# Mutating a nanobody against a Rhodobacterales aldolase

The target was 2,4-dihydroxyhept-2-ene-1,7-dioic acid aldolase from Rhodobacterales.

Target sequence: MPKTIGRVETANSSKYLQQLCKHFAHKITVEHDTHSGRAEFSLGTATLKADDDVLTVEFDLNSAEDTAMAHRVIDSHLEKFAFREQITGLDWSTPAAG

Starting nanobody, numbered sequentially along the chain: EVQLVESGGGVVQPGGSLRLSCAASGFTFSRRAMYWYRQAAGIERELIARIFANGKATYVDSVKGRFTISRDNSENTMYLQMNSLRAEDTGLYYCAKRDLSSPDITAKIWGQGTLVTVSS

All structures and binding changes here were computed predictions, and none was checked by measurement.

## CDR3 and the target's strands

With L100Y in CDR3, the complex was predicted to be more tightly bound. Leu100 had rested against Arg7, on a target strand. Tyr100 kept that contact and also reached target Glu9, lying against it and forming a hydrogen bond. Among other shifts, binder Arg98 gained a salt bridge to target Asp51, and binder Ser102 lost its backbone hydrogen bond to target Arg7. The broad ring probably covered the strand better than leucine had. This became the best design so far.

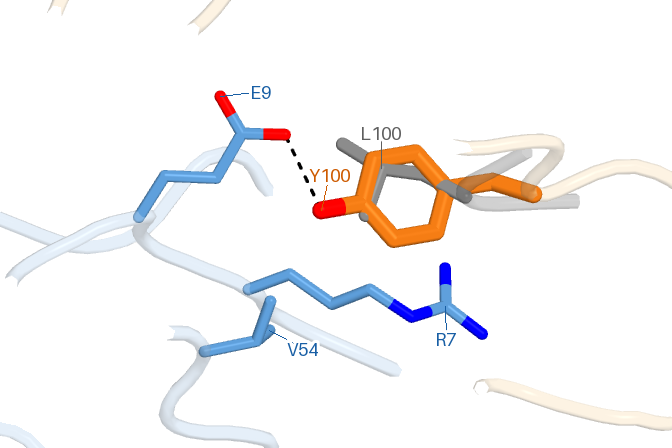
L100Y near target Arg7, Glu9 and Val54, with the old binder laid onto the new pose, the old side chain gray, the new one orange and target residues blue. In every panel, a dashed line is a polar contact in that particular model; the text follows the consensus of the predictions, so the two can differ.

The R98K variant, also in CDR3, was predicted to perform worse than the best design so far. Arg98 had formed salt bridges with target Asp51, Asp52 and Asp53, an acidic loop, while touching the adjacent Val54. Lysine kept all but the Asp52 bridge, and binder Arg32 lost its bridge to target Glu9. Charge alone apparently fell short, perhaps because lysine's compact amine cannot span neighboring carboxylates as arginine's guanidinium group can.

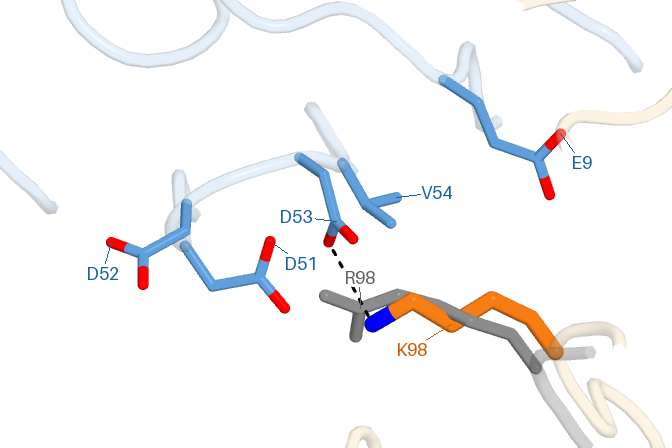
R98K with target Glu9, Asp51, Asp52, Asp53 and Val54.

## The arginines of CDR1 and CDR2

Following R32Y in CDR1, the nanobody was predicted to bind far more weakly. Arg32 had paired with the negative charges of target Glu9 and Asp91, which a neutral tyrosine cannot do. That loss was a plausible cause, but the variant could not be placed reliably on the target, leaving its contacts unknown.

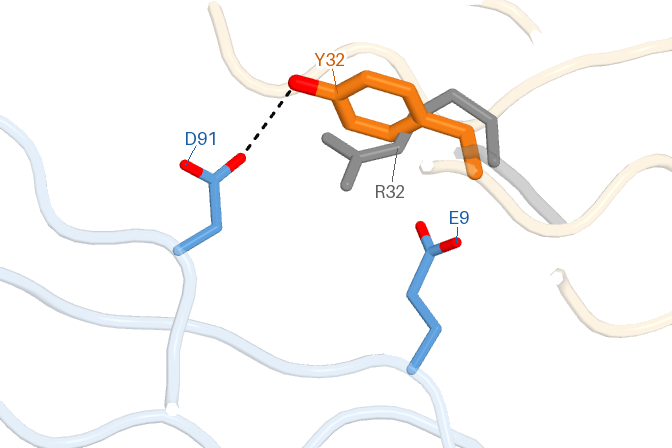
R32Y with target Glu9 and Asp91.

In CDR2, R50I sharply reduced predicted binding. Arg50 had made a salt bridge to target Asp53, whereas isoleucine merely sat against it. Binder Arg98 also lost its bridge to target Asp51, although binder Tyr100 gained contact with target Asp91. Replacing a carboxylate's charged partner with hydrocarbon was probably costly, since it can exclude water without offering a polar interaction in return.

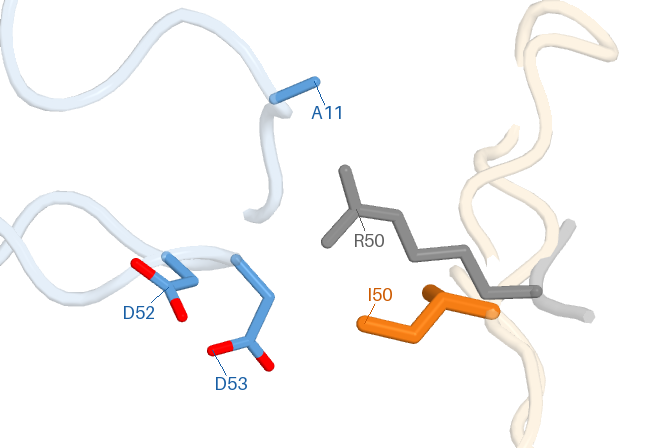
R50I with target Ala11, Asp52 and Asp53.

## Along the CDR3 loop

Once Y100F was introduced, binding was expected to increase relative to the best design so far. Removing the hydroxyl removed the hydrogen bond to target Glu9, but the ring still lay against Arg7 and Glu9. Phe100 also reached target Val54 and made a backbone hydrogen bond to Arg7. This suggested that the ring was the useful part of tyrosine, and that it fitted better without a polar tip to satisfy. Phe100 was carried forward.

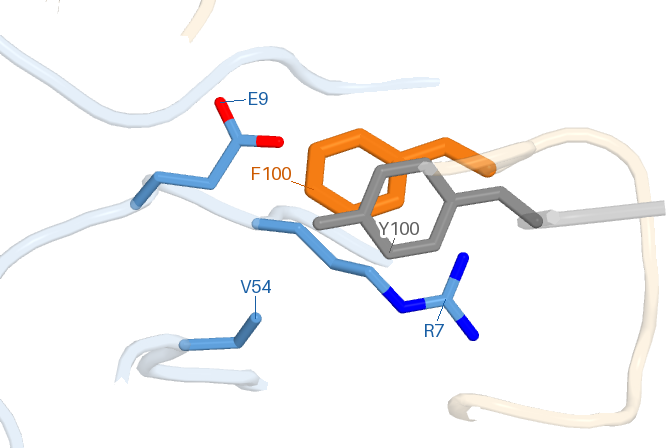
Y100F with target Arg7, Glu9 and Val54.

The R98V variant was predicted to lose a great deal of affinity. In the Phe100 design, Arg98 bridged to target Asp53 and leaned against Val54. Valine is short and uncharged, so it could not have supplied that bridge. No trustworthy bound arrangement emerged to show what else changed.

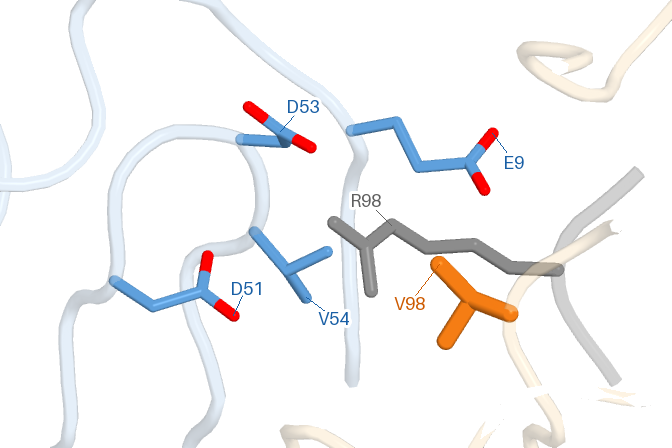
R98V with target Glu9, Asp51, Asp53 and Val54.

With A107I in CDR3, the modelled complex seemed about as tightly bound as before. Neither alanine nor isoleucine made a lasting contact with the target, so the added hydrophobic bulk presumably had nothing there to cover. Ala107 stayed.

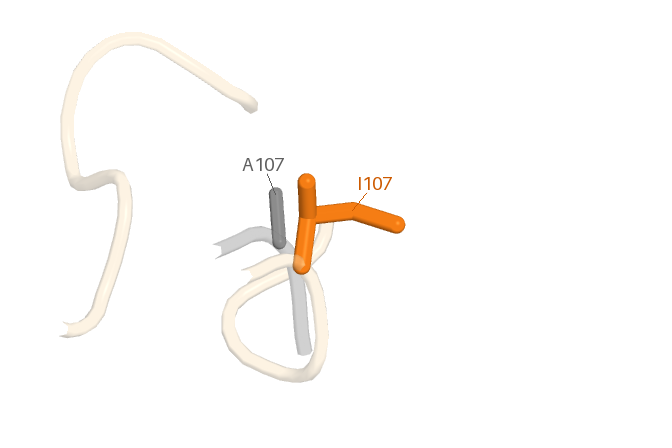
A107I, with no target residue near enough to draw.

## CDR1 and CDR3 around the target's charged residues

The R32Y variant, now built on the Phe100 design, was predicted to perform worse than the best design so far. The salt bridge from Arg32 to target Glu9 gave way to a hydrogen bond from Tyr32 to target Asp91. Binder Tyr35 and Arg98 both switched from target Asp53 to Glu9. They appeared to fill the vacancy left by arginine at the expense of their hold on the acidic loop.

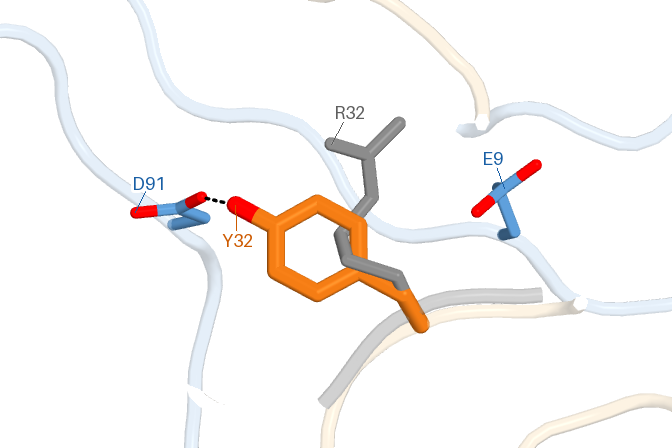
R32Y with target Glu9 and Asp91.

Following I105H in CDR3, the nanobody was predicted to bind about as strongly as before. Histidine preserved isoleucine's contacts with target Arg7 and Val54 and added a hydrogen bond to target Asp51, while binder Pro103 gained a backbone hydrogen bond to Arg7. These additions brought no clear benefit, possibly because an interface hydrogen bond often just replaces one made with water. Ile105 was retained.

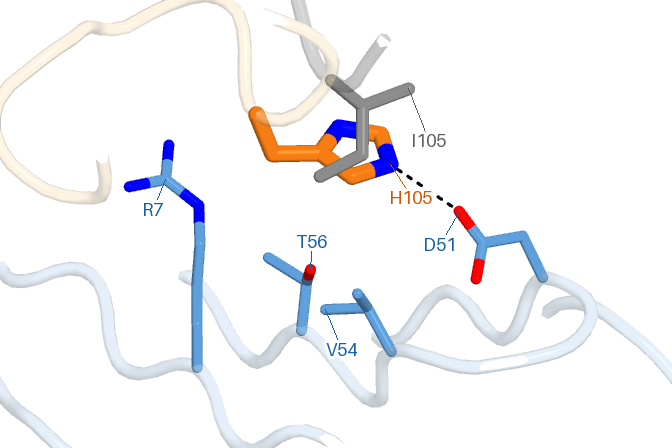
I105H with target Arg7, Asp51, Val54 and Thr56.

In CDR1, Y35A greatly reduced computed binding. Tyr35 had hydrogen-bonded to target Asp53, and alanine made no persistent contact at all. The tyrosine's reach toward the acidic loop likely mattered, though removing ring and hydroxyl together left their separate contributions unresolved.

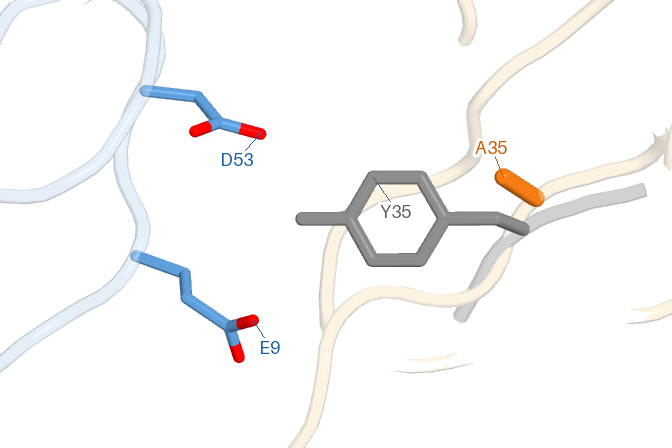
Y35A with target Glu9 and Asp53.

Once S102D was made in CDR3, binding was expected to stay roughly level with the best design so far. Serine only grazed target Arg7, and aspartate did the same. An acid near an arginine might look promising, but no salt bridge formed at this peripheral position. Ser102 was kept.

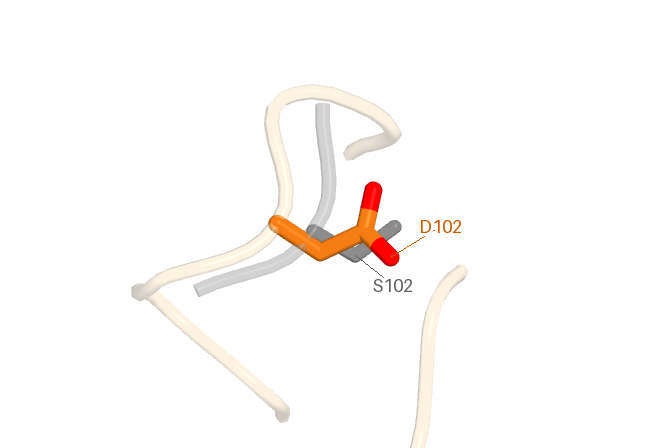
S102D, with no target residue near enough to draw.

The R98I variant was predicted to lose affinity. Arginine's salt bridge to target Asp53 disappeared, and isoleucine only brushed target Glu9, Asp53 and Val54. Binder Ala33 lost its backbone hydrogen bond to Glu9, and binder Phe100 came away from Val54. New contacts, including a bridge from binder Arg32 to target Asp91, evidently did not compensate. Together with lysine and valine, this pointed to a need for both arginine's charge and its shape.

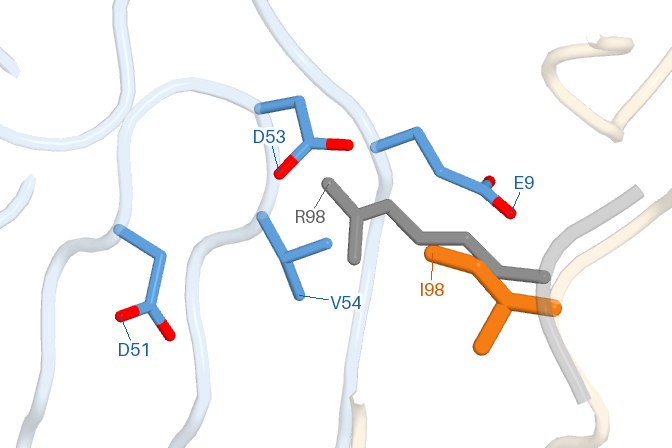
R98I with target Glu9, Asp51, Asp53 and Val54.

## CDR2 and CDR1 beside target Glu9

With F52K in CDR2, the complex was predicted to be far more loosely bound. Phe52 had lain across target Glu9, Thr10, Ala11 and Asp53, where a strand runs into a loop. The lysine variant had no dependable placement on the target. Despite the acids nearby, a flexible cation was apparently a poor substitute for a flat ring.

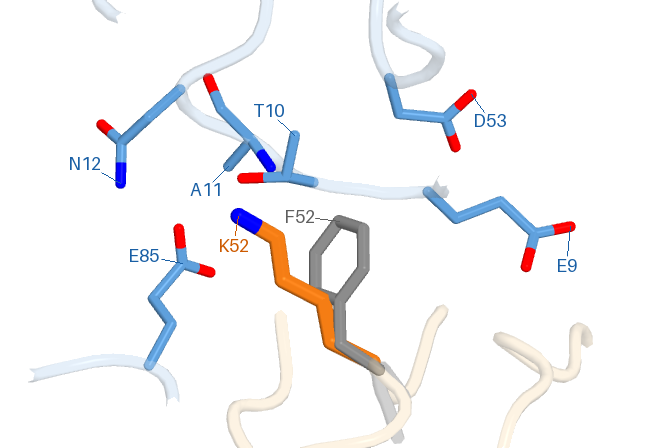
F52K laid onto the earlier design's pose, with target Glu9, Thr10, Ala11, Asn12, Asp53 and Glu85.

The R32V variant was predicted to perform far worse than the best design so far. Valine made only glancing contact with target Glu9, where arginine had formed a salt bridge. Binder Tyr35 and Arg98 again left target Asp53 for Glu9. A short, nonpolar side chain seemed to lack both the reach and the charge that this site favored.

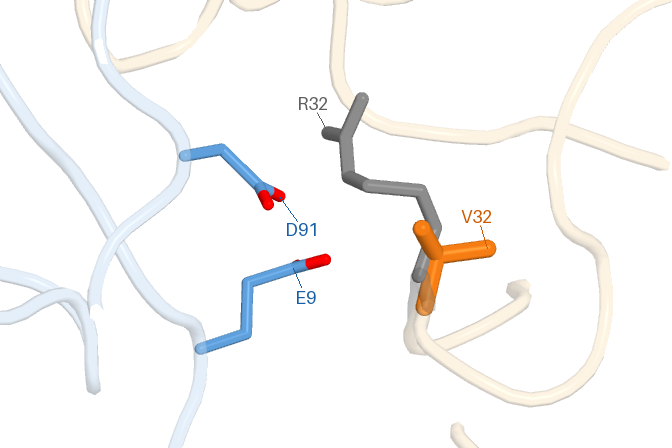
R32V with target Glu9 and Asp91.

Following R32N, the nanobody was expected to bind much more weakly. Asparagine lost the bridge to target Glu9 and found no stable partner on the target. Binder Tyr35 and Arg98 made the same move from Asp53 to Glu9, and the backbone hydrogen bond from binder Ala33 to Glu9 was lost as well. Polarity on a short side chain did not appear to be enough.

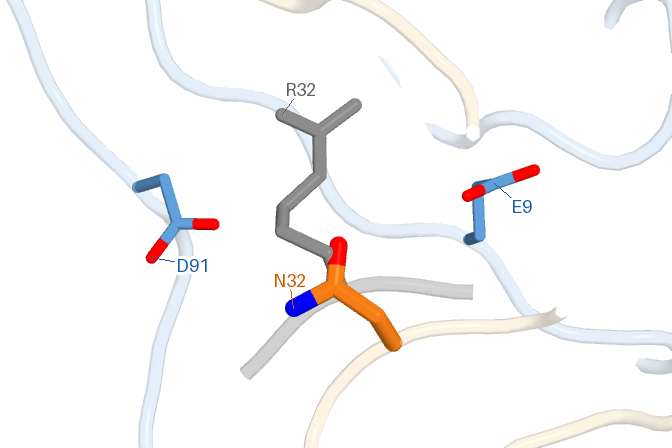
R32N with target Glu9 and Asp91.

Back in CDR2, F52T severely reduced predicted binding. Threonine offers much less surface than the ring that had covered the target from Glu9 to Ala11 and reached Asp53. Lost packing was the likely cause, although the modelled complex was too uncertain to show new contacts.

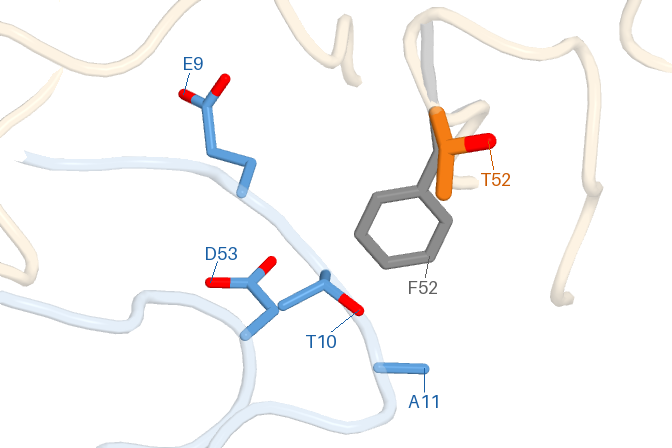
F52T laid onto the earlier design's pose, with target Glu9, Thr10, Ala11 and Asp53.

Once R32Q was introduced, binding was expected to fall far below that of the best design so far. Glutamine is longer than asparagine, yet it only skimmed target Glu9 and Asp91. Binder Tyr35 and Arg98 once more traded Asp53 for Glu9, with Arg98 adding a hydrogen bond to the backbone of target Asp52. The recurrence of this switch among neutral replacements suggested that Arg32, by pairing with Glu9, left those neighbors free to hold the acidic loop.

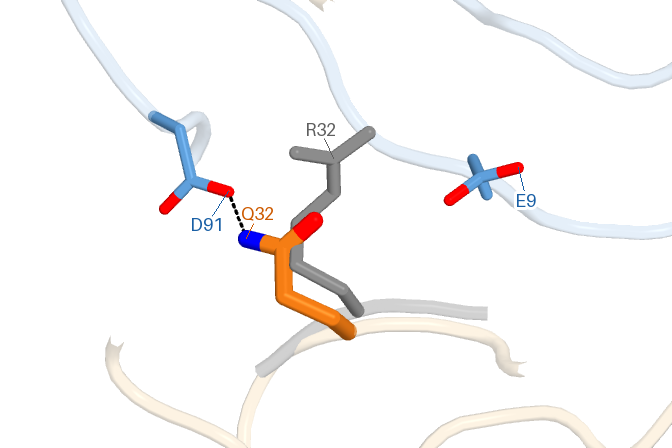
R32Q with target Glu9 and Asp91.

The F52S variant was predicted to lose much of its affinity. Its position on the target could not be established, and small, polar serine could hardly have reproduced phenylalanine's contacts with target Glu9, Thr10, Ala11 and Asp53. Like lysine and threonine, it pointed to a need for a broad nonpolar surface here.

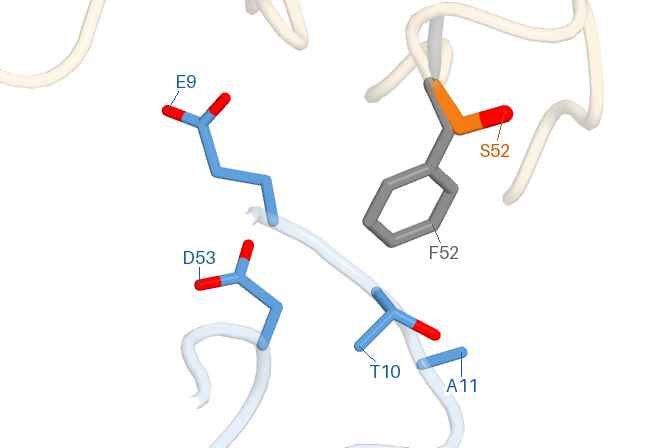
F52S laid onto the earlier design's pose, with target Glu9, Thr10, Ala11 and Asp53.

## CDR3 opposite target Arg7

With F100R, the modelled complex seemed far more loosely bound. Phenylalanine's contacts with target Arg7, Glu9 and Val54 vanished, including the backbone hydrogen bond, and Arg100 made only slight contact with target Asp91. The salt bridges shifted too: binder Arg32 moved from target Glu9 to Asp91, and binder Arg98 from target Asp53 to Glu9. Losing the ring probably did much of the damage, and repulsion from target Arg7 may have added to it.

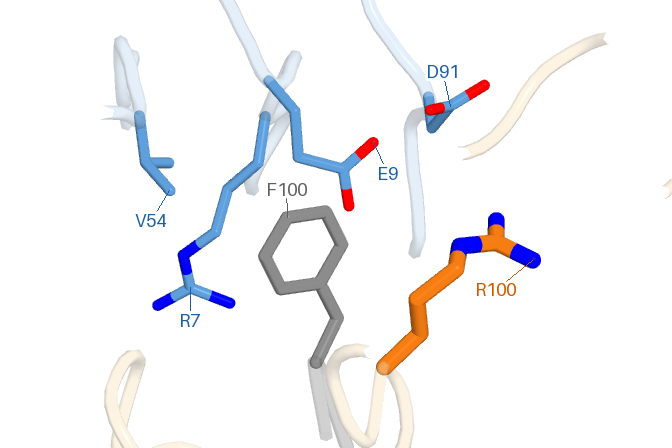
F100R with target Arg7, Glu9, Val54 and Asp91.

## The whole interface

The best design overall differed from the start only by L100F, reached through L100Y and then Y100F. It was predicted to bind far better than the starting nanobody, with moderate confidence in the modelled interface.

Final sequence: EVQLVESGGGVVQPGGSLRLSCAASGFTFSRRAMYWYRQAAGIERELIARIFANGKATYVDSVKGRFTISRDNSENTMYLQMNSLRAEDTGLYYCAKRDFSSPDITAKIWGQGTLVTVSS

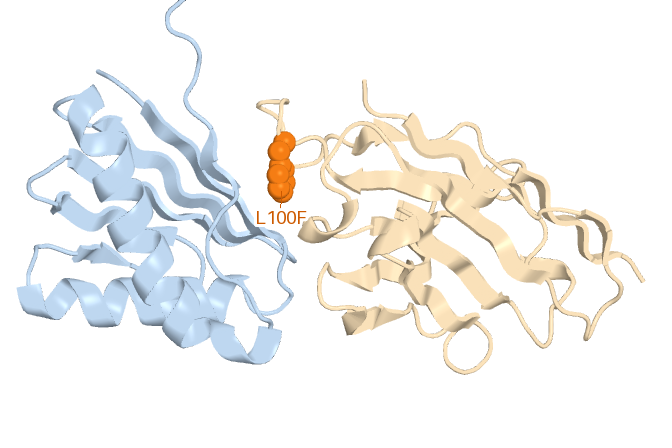
The final complex, with the target pale blue, the binder pale orange and the side chain changed by L100F as orange spheres.

The predictions favored a binder that met the target's acids with arginines: Arg32 facing target Glu9, Arg50 facing target Asp52 and Asp53, and Arg98 facing target Asp53, supported by a hydrogen bond from binder Tyr35. They also favored aromatic rings at binder positions 52 and 100, with Phe52 over target Glu9 to Ala11 and Phe100 over target Arg7, Glu9 and Val54. Binder Arg31 bridged to target Asp91 and binder Ala33 made a backbone hydrogen bond to target Glu9, but neither was mutated, so their importance remained untested.

Binder positions 102, 105 and 107 tolerated the mutations tried without a clear predicted gain. The predictions argued against replacing Arg32, Arg50 or Arg98, even with lysine in the case of Arg98, against shrinking Tyr35 or Phe52, and against exchanging either phenylalanine for a positive charge simply because the target surface was acidic.